Side-chain substitutions in a minibinder against a polyketide cyclase/dehydrase

The starting design is a 63-residue minibinder that lays its first and third helices against a polyketide cyclase/dehydrase from Actinomycetes, possibly one domain of a larger protein. All structures and binding changes here are computational predictions, and none has been observed experimentally.

Target sequence: MDVVDGWPAEFDPRTAPVYTRNEIRTSLAAEQLWPALVAAPDWPQWYSGARQVEIRGGGAVLTATSHFTWRTLGVRVRTQVSEFAPARRLAWRGTGPGAAGYHRWILTPTADGGCVVVTEEVQTGPVARLRAGRLRRSLLANHQRWVEGLVEVSGTTSPLR

Starting binder sequence: SKAREFIRFAFELLEIFSARGPDAEQRAEQLRERFREYFRNSPPGYIENFDQFFDYLRERYRR

Structure prediction before any mutation:
Amino acid sequence: MDVVDGWPAEFDPRTAPVYTRNEIRTSLAAEQLWPALVAAPDWPQWYSGARQVEIRGGGAVLTATSHFTWRTLGVRVRTQVSEFAPARRLAWRGTGPGAAGYHRWILTPTADGGCVVVTEEVQTGPVARLRAGRLRRSLLANHQRWVEGLVEVSGTTSPLR
Amino acid sequence: SKAREFIRFAFELLEIFSARGPDAEQRAEQLRERFREYFRNSPPGYIENFDQFFDYLRERYRR
């Protein structure tokens, strides 16, 4: 499965029509962020880019084998978790009308006890090609709110000092 | 909601391990028993995710 930089071959950010990367640095540890990140059905409570997140089988949290459906930025997609390493990595692949994507989260501890959060997405397909510029701008704006929201919700509910 | 309750259990587990107390493993196991009881009629993904996070935290905060 691994290709250059660990992307699946069909989702190579160097050749795909859409690639976005967002990041945030926080004093929260990775394990303080992880519970809210994997509780996908709860994302709409703090991130407006997600709605109607439903895990197949009725689960409340993602696992390494989860399939889920949701509306992301207004588009209904079918999604399958592809990478899952507690407090370190979460990635999924998804399909919607005329587009497919691979989305990954990487949580990297920093020396001061905090974390750098990176979220990246590659999209392919005819809709992604035709609307690449507009889609890229929309993803960058919303994914920045997503990483900021994750830090905010995790900081207000975490028991750590 | 069940997602919110999962988050509360997960944060309690984090508090137990990060405090590094002498009874951390025993207290964490007692919390896991309460979690299993609370989610006993829920899809198995809750227990699987909680157990994976449990193992991660135990290793992360090993004394």

The binder's first helix covers the target's helical residues Q32 and P35 and reaches its tail at T157 to L160. The third helix runs from the target loop around V61 to E31 and the nearby P86, A87 and R88. Each round alters the template, meaning the best design so far. Substituted positions always belong to the binder.

Round 1. The substitutions are F to H at position 11 and F to Y at position 53. Binder F11 lies against target Q32, P35 and T157 to P159, and F53 against E31, W34 and P35. Our model estimates that the pair boosts binding, and it becomes the template. H11 hydrogen-bonds to the target backbone at Q32, T157 and S158 and to the T157 side chain, while Y53 bonds to the backbone of E31. Both rings probably benefit from offering polar atoms to backbone groups that phenylalanine could only cover, though their contributions cannot be separated.

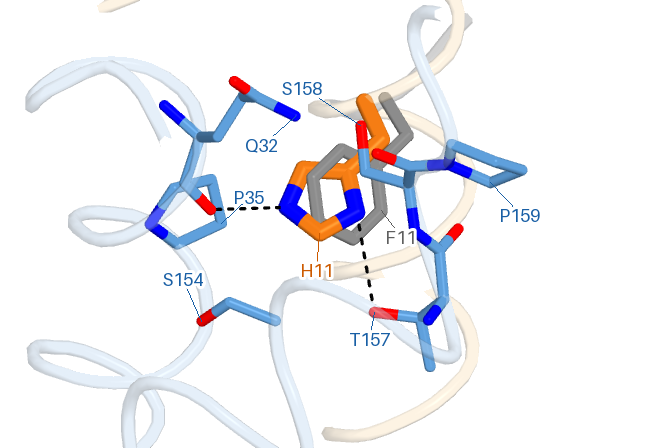
F to H at position 11 with target Q32, P35, S154 and T157 to P159; close-ups show the old side chain in gray, the new in orange and target residues in blue. Throughout, dashed lines are the polar contacts of just the one model drawn; the discussion ignores those that don't recur across predictions.

Round 2. P to G at position 44 comes with R to Q at position 63, both at loop residues without a steady target contact. In summary, the prediction is an improvement, and both are kept. G44 just brushes target G57 and G59, and Q63 still makes no lasting contact. Glycine may let the loop settle more easily, but the contacts do not explain the gain or assign it to either substitution.

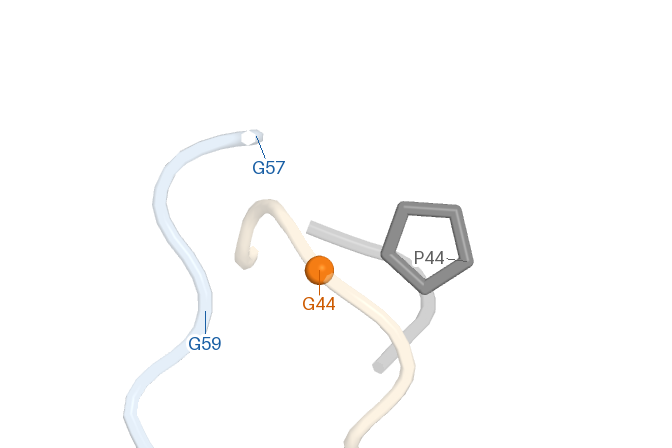
P to G at position 44, with target G57 and G59.

Round 3. The substitution is N to T at position 49, where asparagine touches target V61 and hydrogen-bonds to the backbone of L62. Binding-wise, the variant is predicted to be improved, and it becomes the template. T49 preserves both interactions and also reaches target F84. Threonine probably suits this mixed site because its hydroxyl can serve the backbone while its methyl group meets nonpolar neighbours.

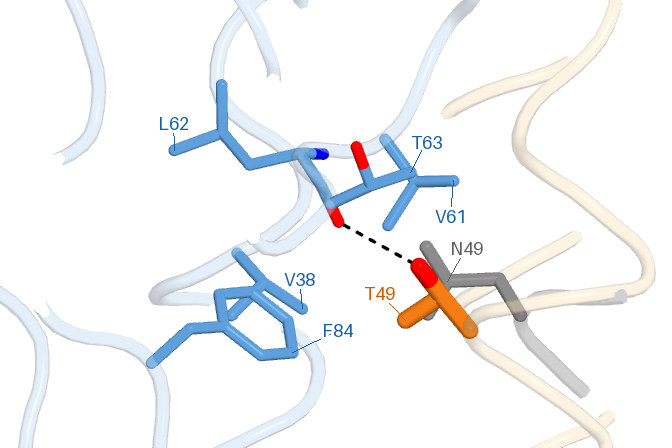
N to T at position 49, with target V38, V61, L62, T63 and F84.

Round 4. F to E at position 6 accompanies Q to W at position 52. Binder F6 rests on target V61, and Q52 only skims F84 and P86. Against the template, computed binding is far weaker, and both are dropped. The binder adopts a different pose, with E6 forming a salt bridge to target R129 and W52 lying among target E10, F11, A100, T124 and G125. Charge at a nonpolar contact or the bulk of tryptophan could each disfavor the original site.

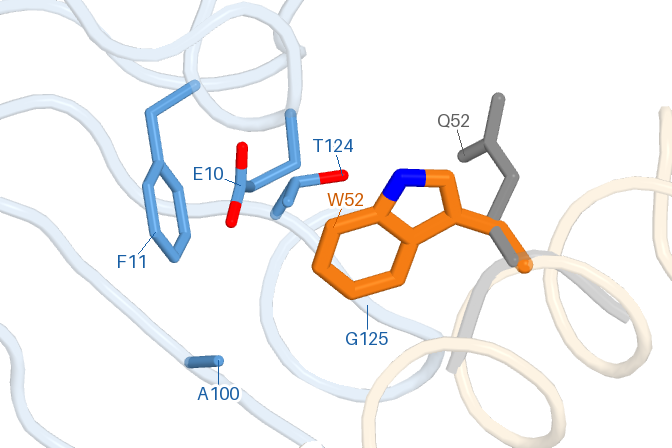
Q to W at position 52, with the old binder laid onto the new pose beside target E10, F11, A100, T124 and G125.

Round 5. S to Y at position 18 replaces a residue that grazes target L160. Versus the template, the variant is probably an equally good binder, and it is not kept. The ring makes fuller contact with L160, but binder E15 leaves target P159 and H11 loses its backbone bond to S158. The gain and losses along the tail may cancel.

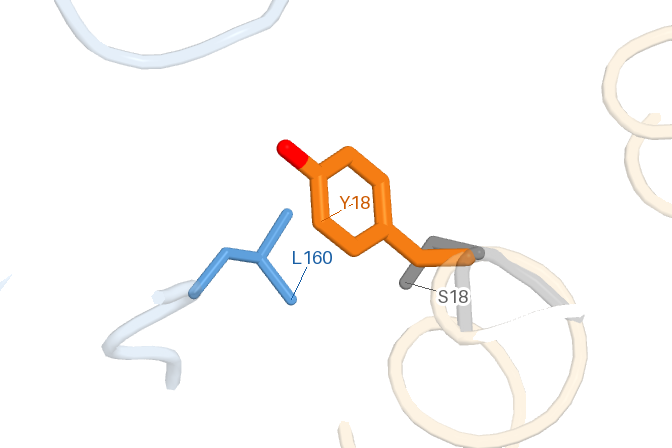
S to Y at position 18, with target L160.

Round 6. The substitutions are Y to L at position 46 and Y to V at position 56. Binder Y46 lightly touches target V61, while Y56 hydrogen-bonds to E31 and R88 and lies against P86 and A87. Our model estimates that binding is essentially unchanged, so the template stands. L46 settles against target A60 and V61, whereas V56 gives up the hydrogen bonds and hardly reaches its neighbours. Either one substitution offsets the other, or neither matters much.

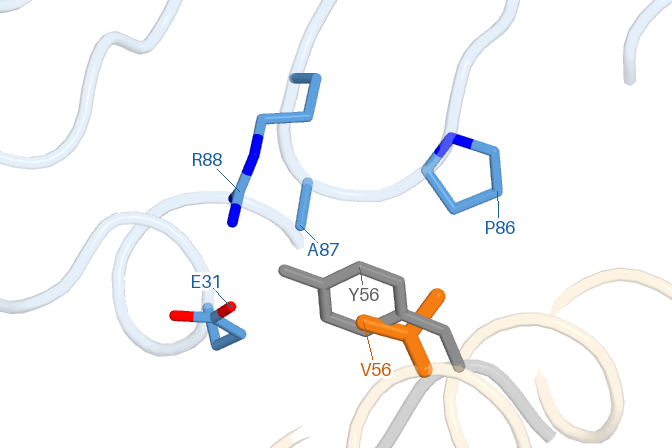
Y to V at position 56, with target E31, P86, A87 and R88.

Round 7. K to R at position 2 is paired with L to Y at position 14. Binder K2 has a glancing contact with target A60, and L14 sits against E31, Q32 and L160. The predicted result is a neutral change, and neither is kept. R2 touches A60 just as lightly, and Y14 retains E31 and Q32 but loses L160. Arginine conserves the charge, and tyrosine seems to do much of what leucine does.

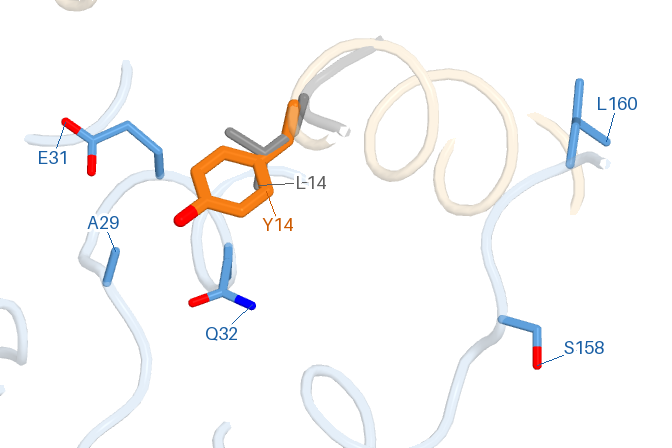
L to Y at position 14, with target A29, E31, Q32, S158 and L160.

Round 8. I to F at position 7 comes with P to D at position 43. Binder I7 nestles among target P35, A36, A39 and D42, and P43 touches G58. Binding-wise, the variant is predicted to be severely impaired, and it is discarded. The model finds no reliable placement for the binder. A phenyl ring may crowd the target helix, or aspartate may unsettle the binder's loop; the pairing leaves the cause open.

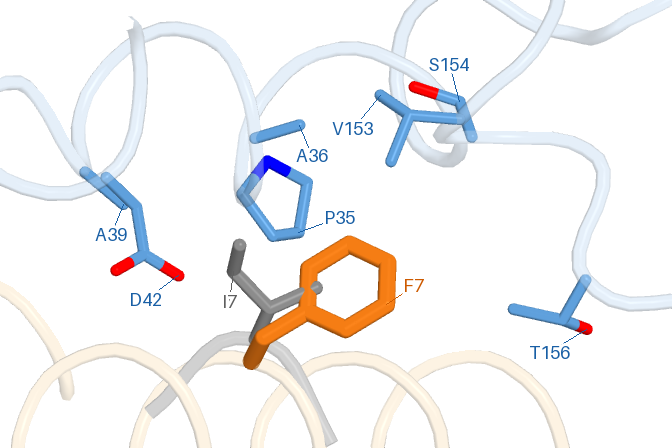
I to F at position 7, with target P35, A36, A39, D42, V153, S154 and T156.

Round 9. L to Y at position 14 is now made alone, at the contact with target E31, Q32 and L160. Against the template, predicted binding is equivalent, and leucine stays. Y14 trades L160 for target A29, and binder H11 loses hydrogen bonds to T157 and S158, as it does in round 7. The site appears to have room for a ring without rewarding it.

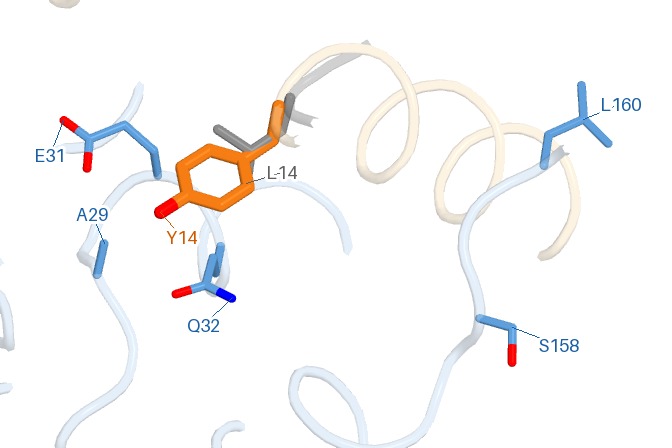
L to Y at position 14 as a single substitution, with target A29, E31, Q32, S158 and L160.

Round 10. Y to H at position 56 replaces the ring that bridges target E31 and R88 beside P86 and A87. Versus the template, this variant probably binds about as well, and it is not adopted. H56 keeps the hydrogen bond to E31 and the contacts with P86 and A87, but loses R88. The bond to R88 therefore seems dispensable.

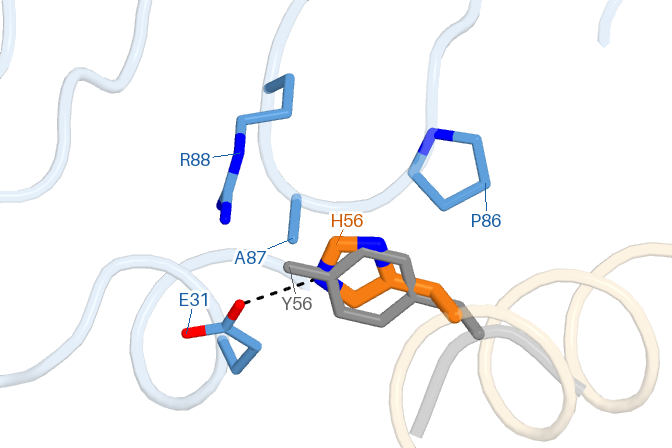
Y to H at position 56, with target E31, P86, A87 and R88.

Round 11. F to P at position 6 joins Y to E at position 56, altering the contact with target V61 and the bonds to E31 and R88. Our model estimates that the pair greatly diminishes binding, and both are rejected. The pose shifts, bringing P6 to target A60 and E56 to T63, A64 and F84. Proline may distort the first helix, and glutamate may be repelled by target E31, but neither effect is isolated.

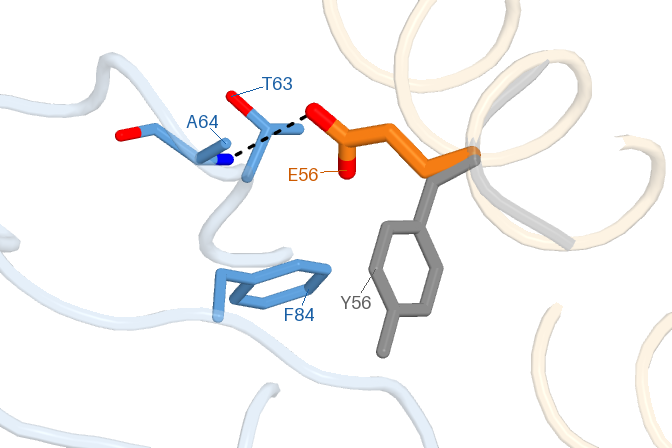
Y to E at position 56, with the old binder laid onto the new pose beside target T63, A64 and F84.

Round 12. The substitution is K to W at position 2, where lysine scarcely reaches target A60. The predicted result is a large setback, so lysine stays. W2 finds no stable partner, and the contacts lost elsewhere also disappear in round 10 without penalty, so they do not explain the outcome. Since arginine is tolerated here, the position may prefer a positive or water-compatible side chain.

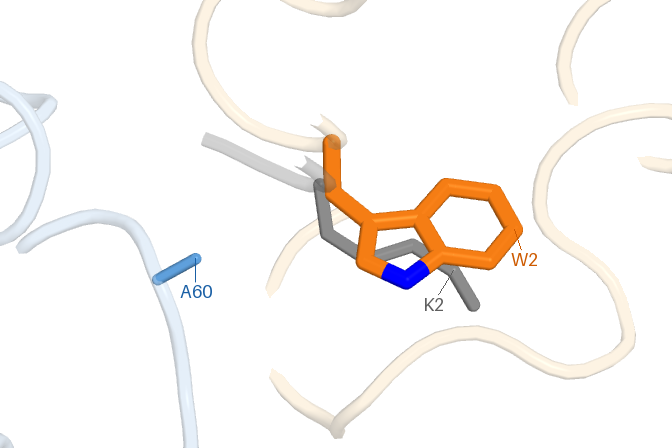
K to W at position 2, with target A60.

Round 13. F to L at position 6 changes the residue resting on target V61. Binding-wise, the variant is predicted to be much worse, and it is set aside. No dependable pose emerges, although leucine is also hydrophobic and favors helices. The size or flat shape of phenylalanine probably matters, at the interface or within the binder's own fold. Its loss could also account for rounds 4 and 11.

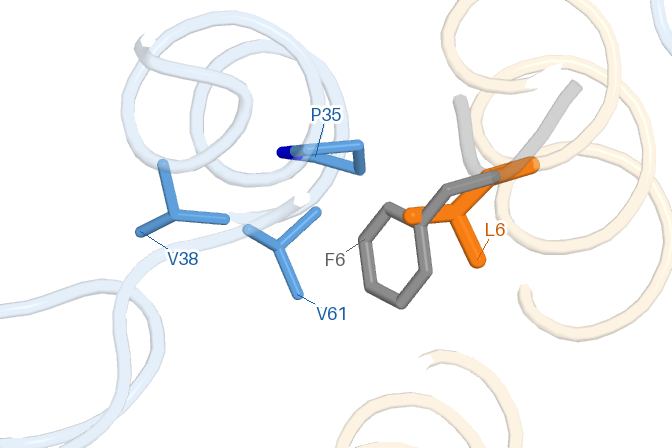
F to L at position 6, with target P35, V38 and V61.

Round 14. Y to R at position 56 again replaces the tyrosine bonded to target E31 and R88. Compared with the template, computed binding is equivalent, and tyrosine remains. R56 forms a salt bridge with E31 but also sits near the positive R88. Attraction and repulsion may balance, although the results with valine and histidine suggest a position that is simply permissive.

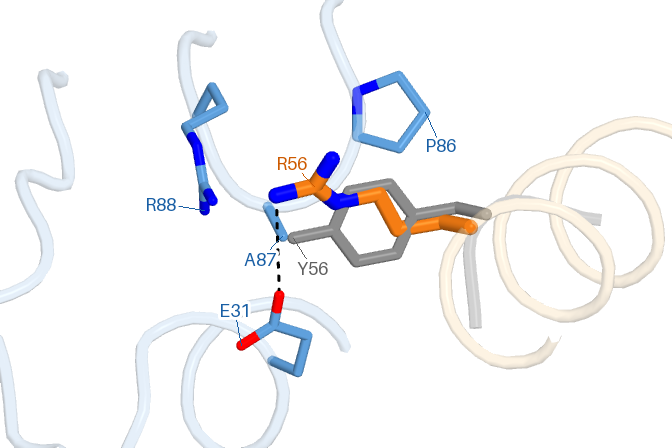
Y to R at position 56, with target E31, P86, A87 and R88.

Round 15. Q to L at position 52 replaces an amide in marginal contact with target F84 and P86. Versus the template, the variant is probably the stronger binder, and it is carried forward. L52 sits against F84, and binder Y46 gains contact with V61 and a hydrogen bond to the backbone of A60, while R4 loses its salt bridge to D42. A medium-sized nonpolar side chain likely complements the F84 ring better than an amide does.

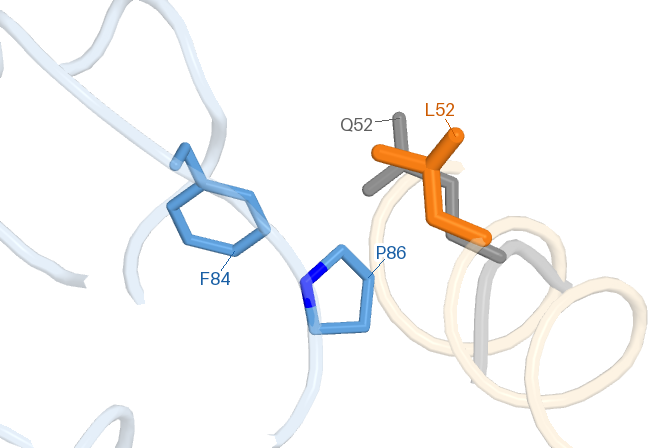
Q to L at position 52, with target F84 and P86.

Round 16. S to K at position 1 alters the binder's first residue, which brushes target D42. Our model estimates that binding hardly changes, and serine is retained. K1 only grazes target Q45 and forms no salt bridge with D42. The chain end is probably too loosely engaged for the added charge to help.

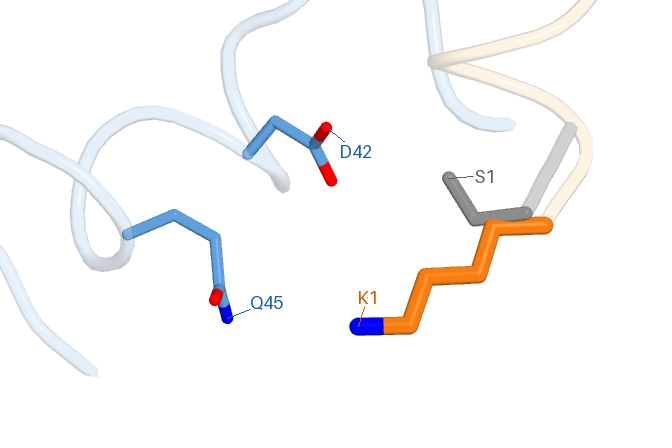
S to K at position 1, with target D42 and Q45.

The best design is the template from round 15, which carries H11, G44, T49, L52, Y53 and Q63. It is predicted to bind far better than the starting design, with a confidently modelled interface.

Final binder sequence: SKAREFIRFAHELLEIFSARGPDAEQRAEQLRERFREYFRNSPGGYIETFDLYFDYLRERYRQ

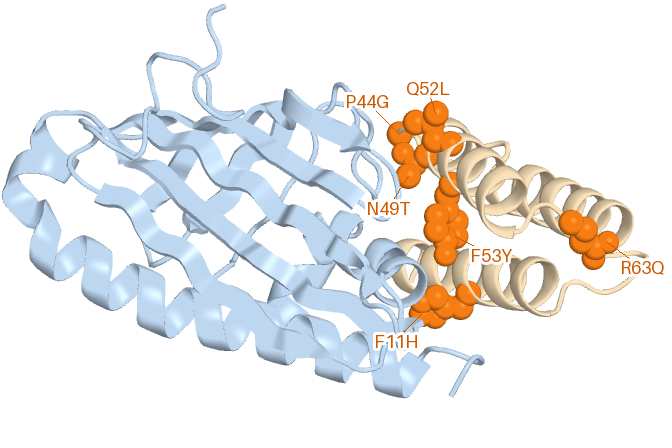
The final complex, with the target in pale blue, the binder in pale orange and side chains that differ from the start as orange spheres.

For this target, the predictions favor nonpolar contact combined with hydrogen bonds to exposed backbone. On the binder's first helix, that means phenylalanine at position 6 against target P35 and V61, with I7 and A10 also covering P35. Polar rings at positions 11 and 53, favored as a pair, reach the backbone of target Q32, T157 and E31. On the third helix, threonine at 49 bonds to the L62 backbone and joins leucine at 52 against F84. Binder R60 forms a salt bridge with E31, though its importance is untested.

Positions 1, 14, 18 and 56 accept other side chains with no predicted gain. The predictions argue against replacing F6, even with leucine, and against tryptophan at position 2. Tryptophan at 52, phenylalanine at 7, aspartate at 43 and glutamate at 56 also call for caution, although each appears only in an unfavorable pair.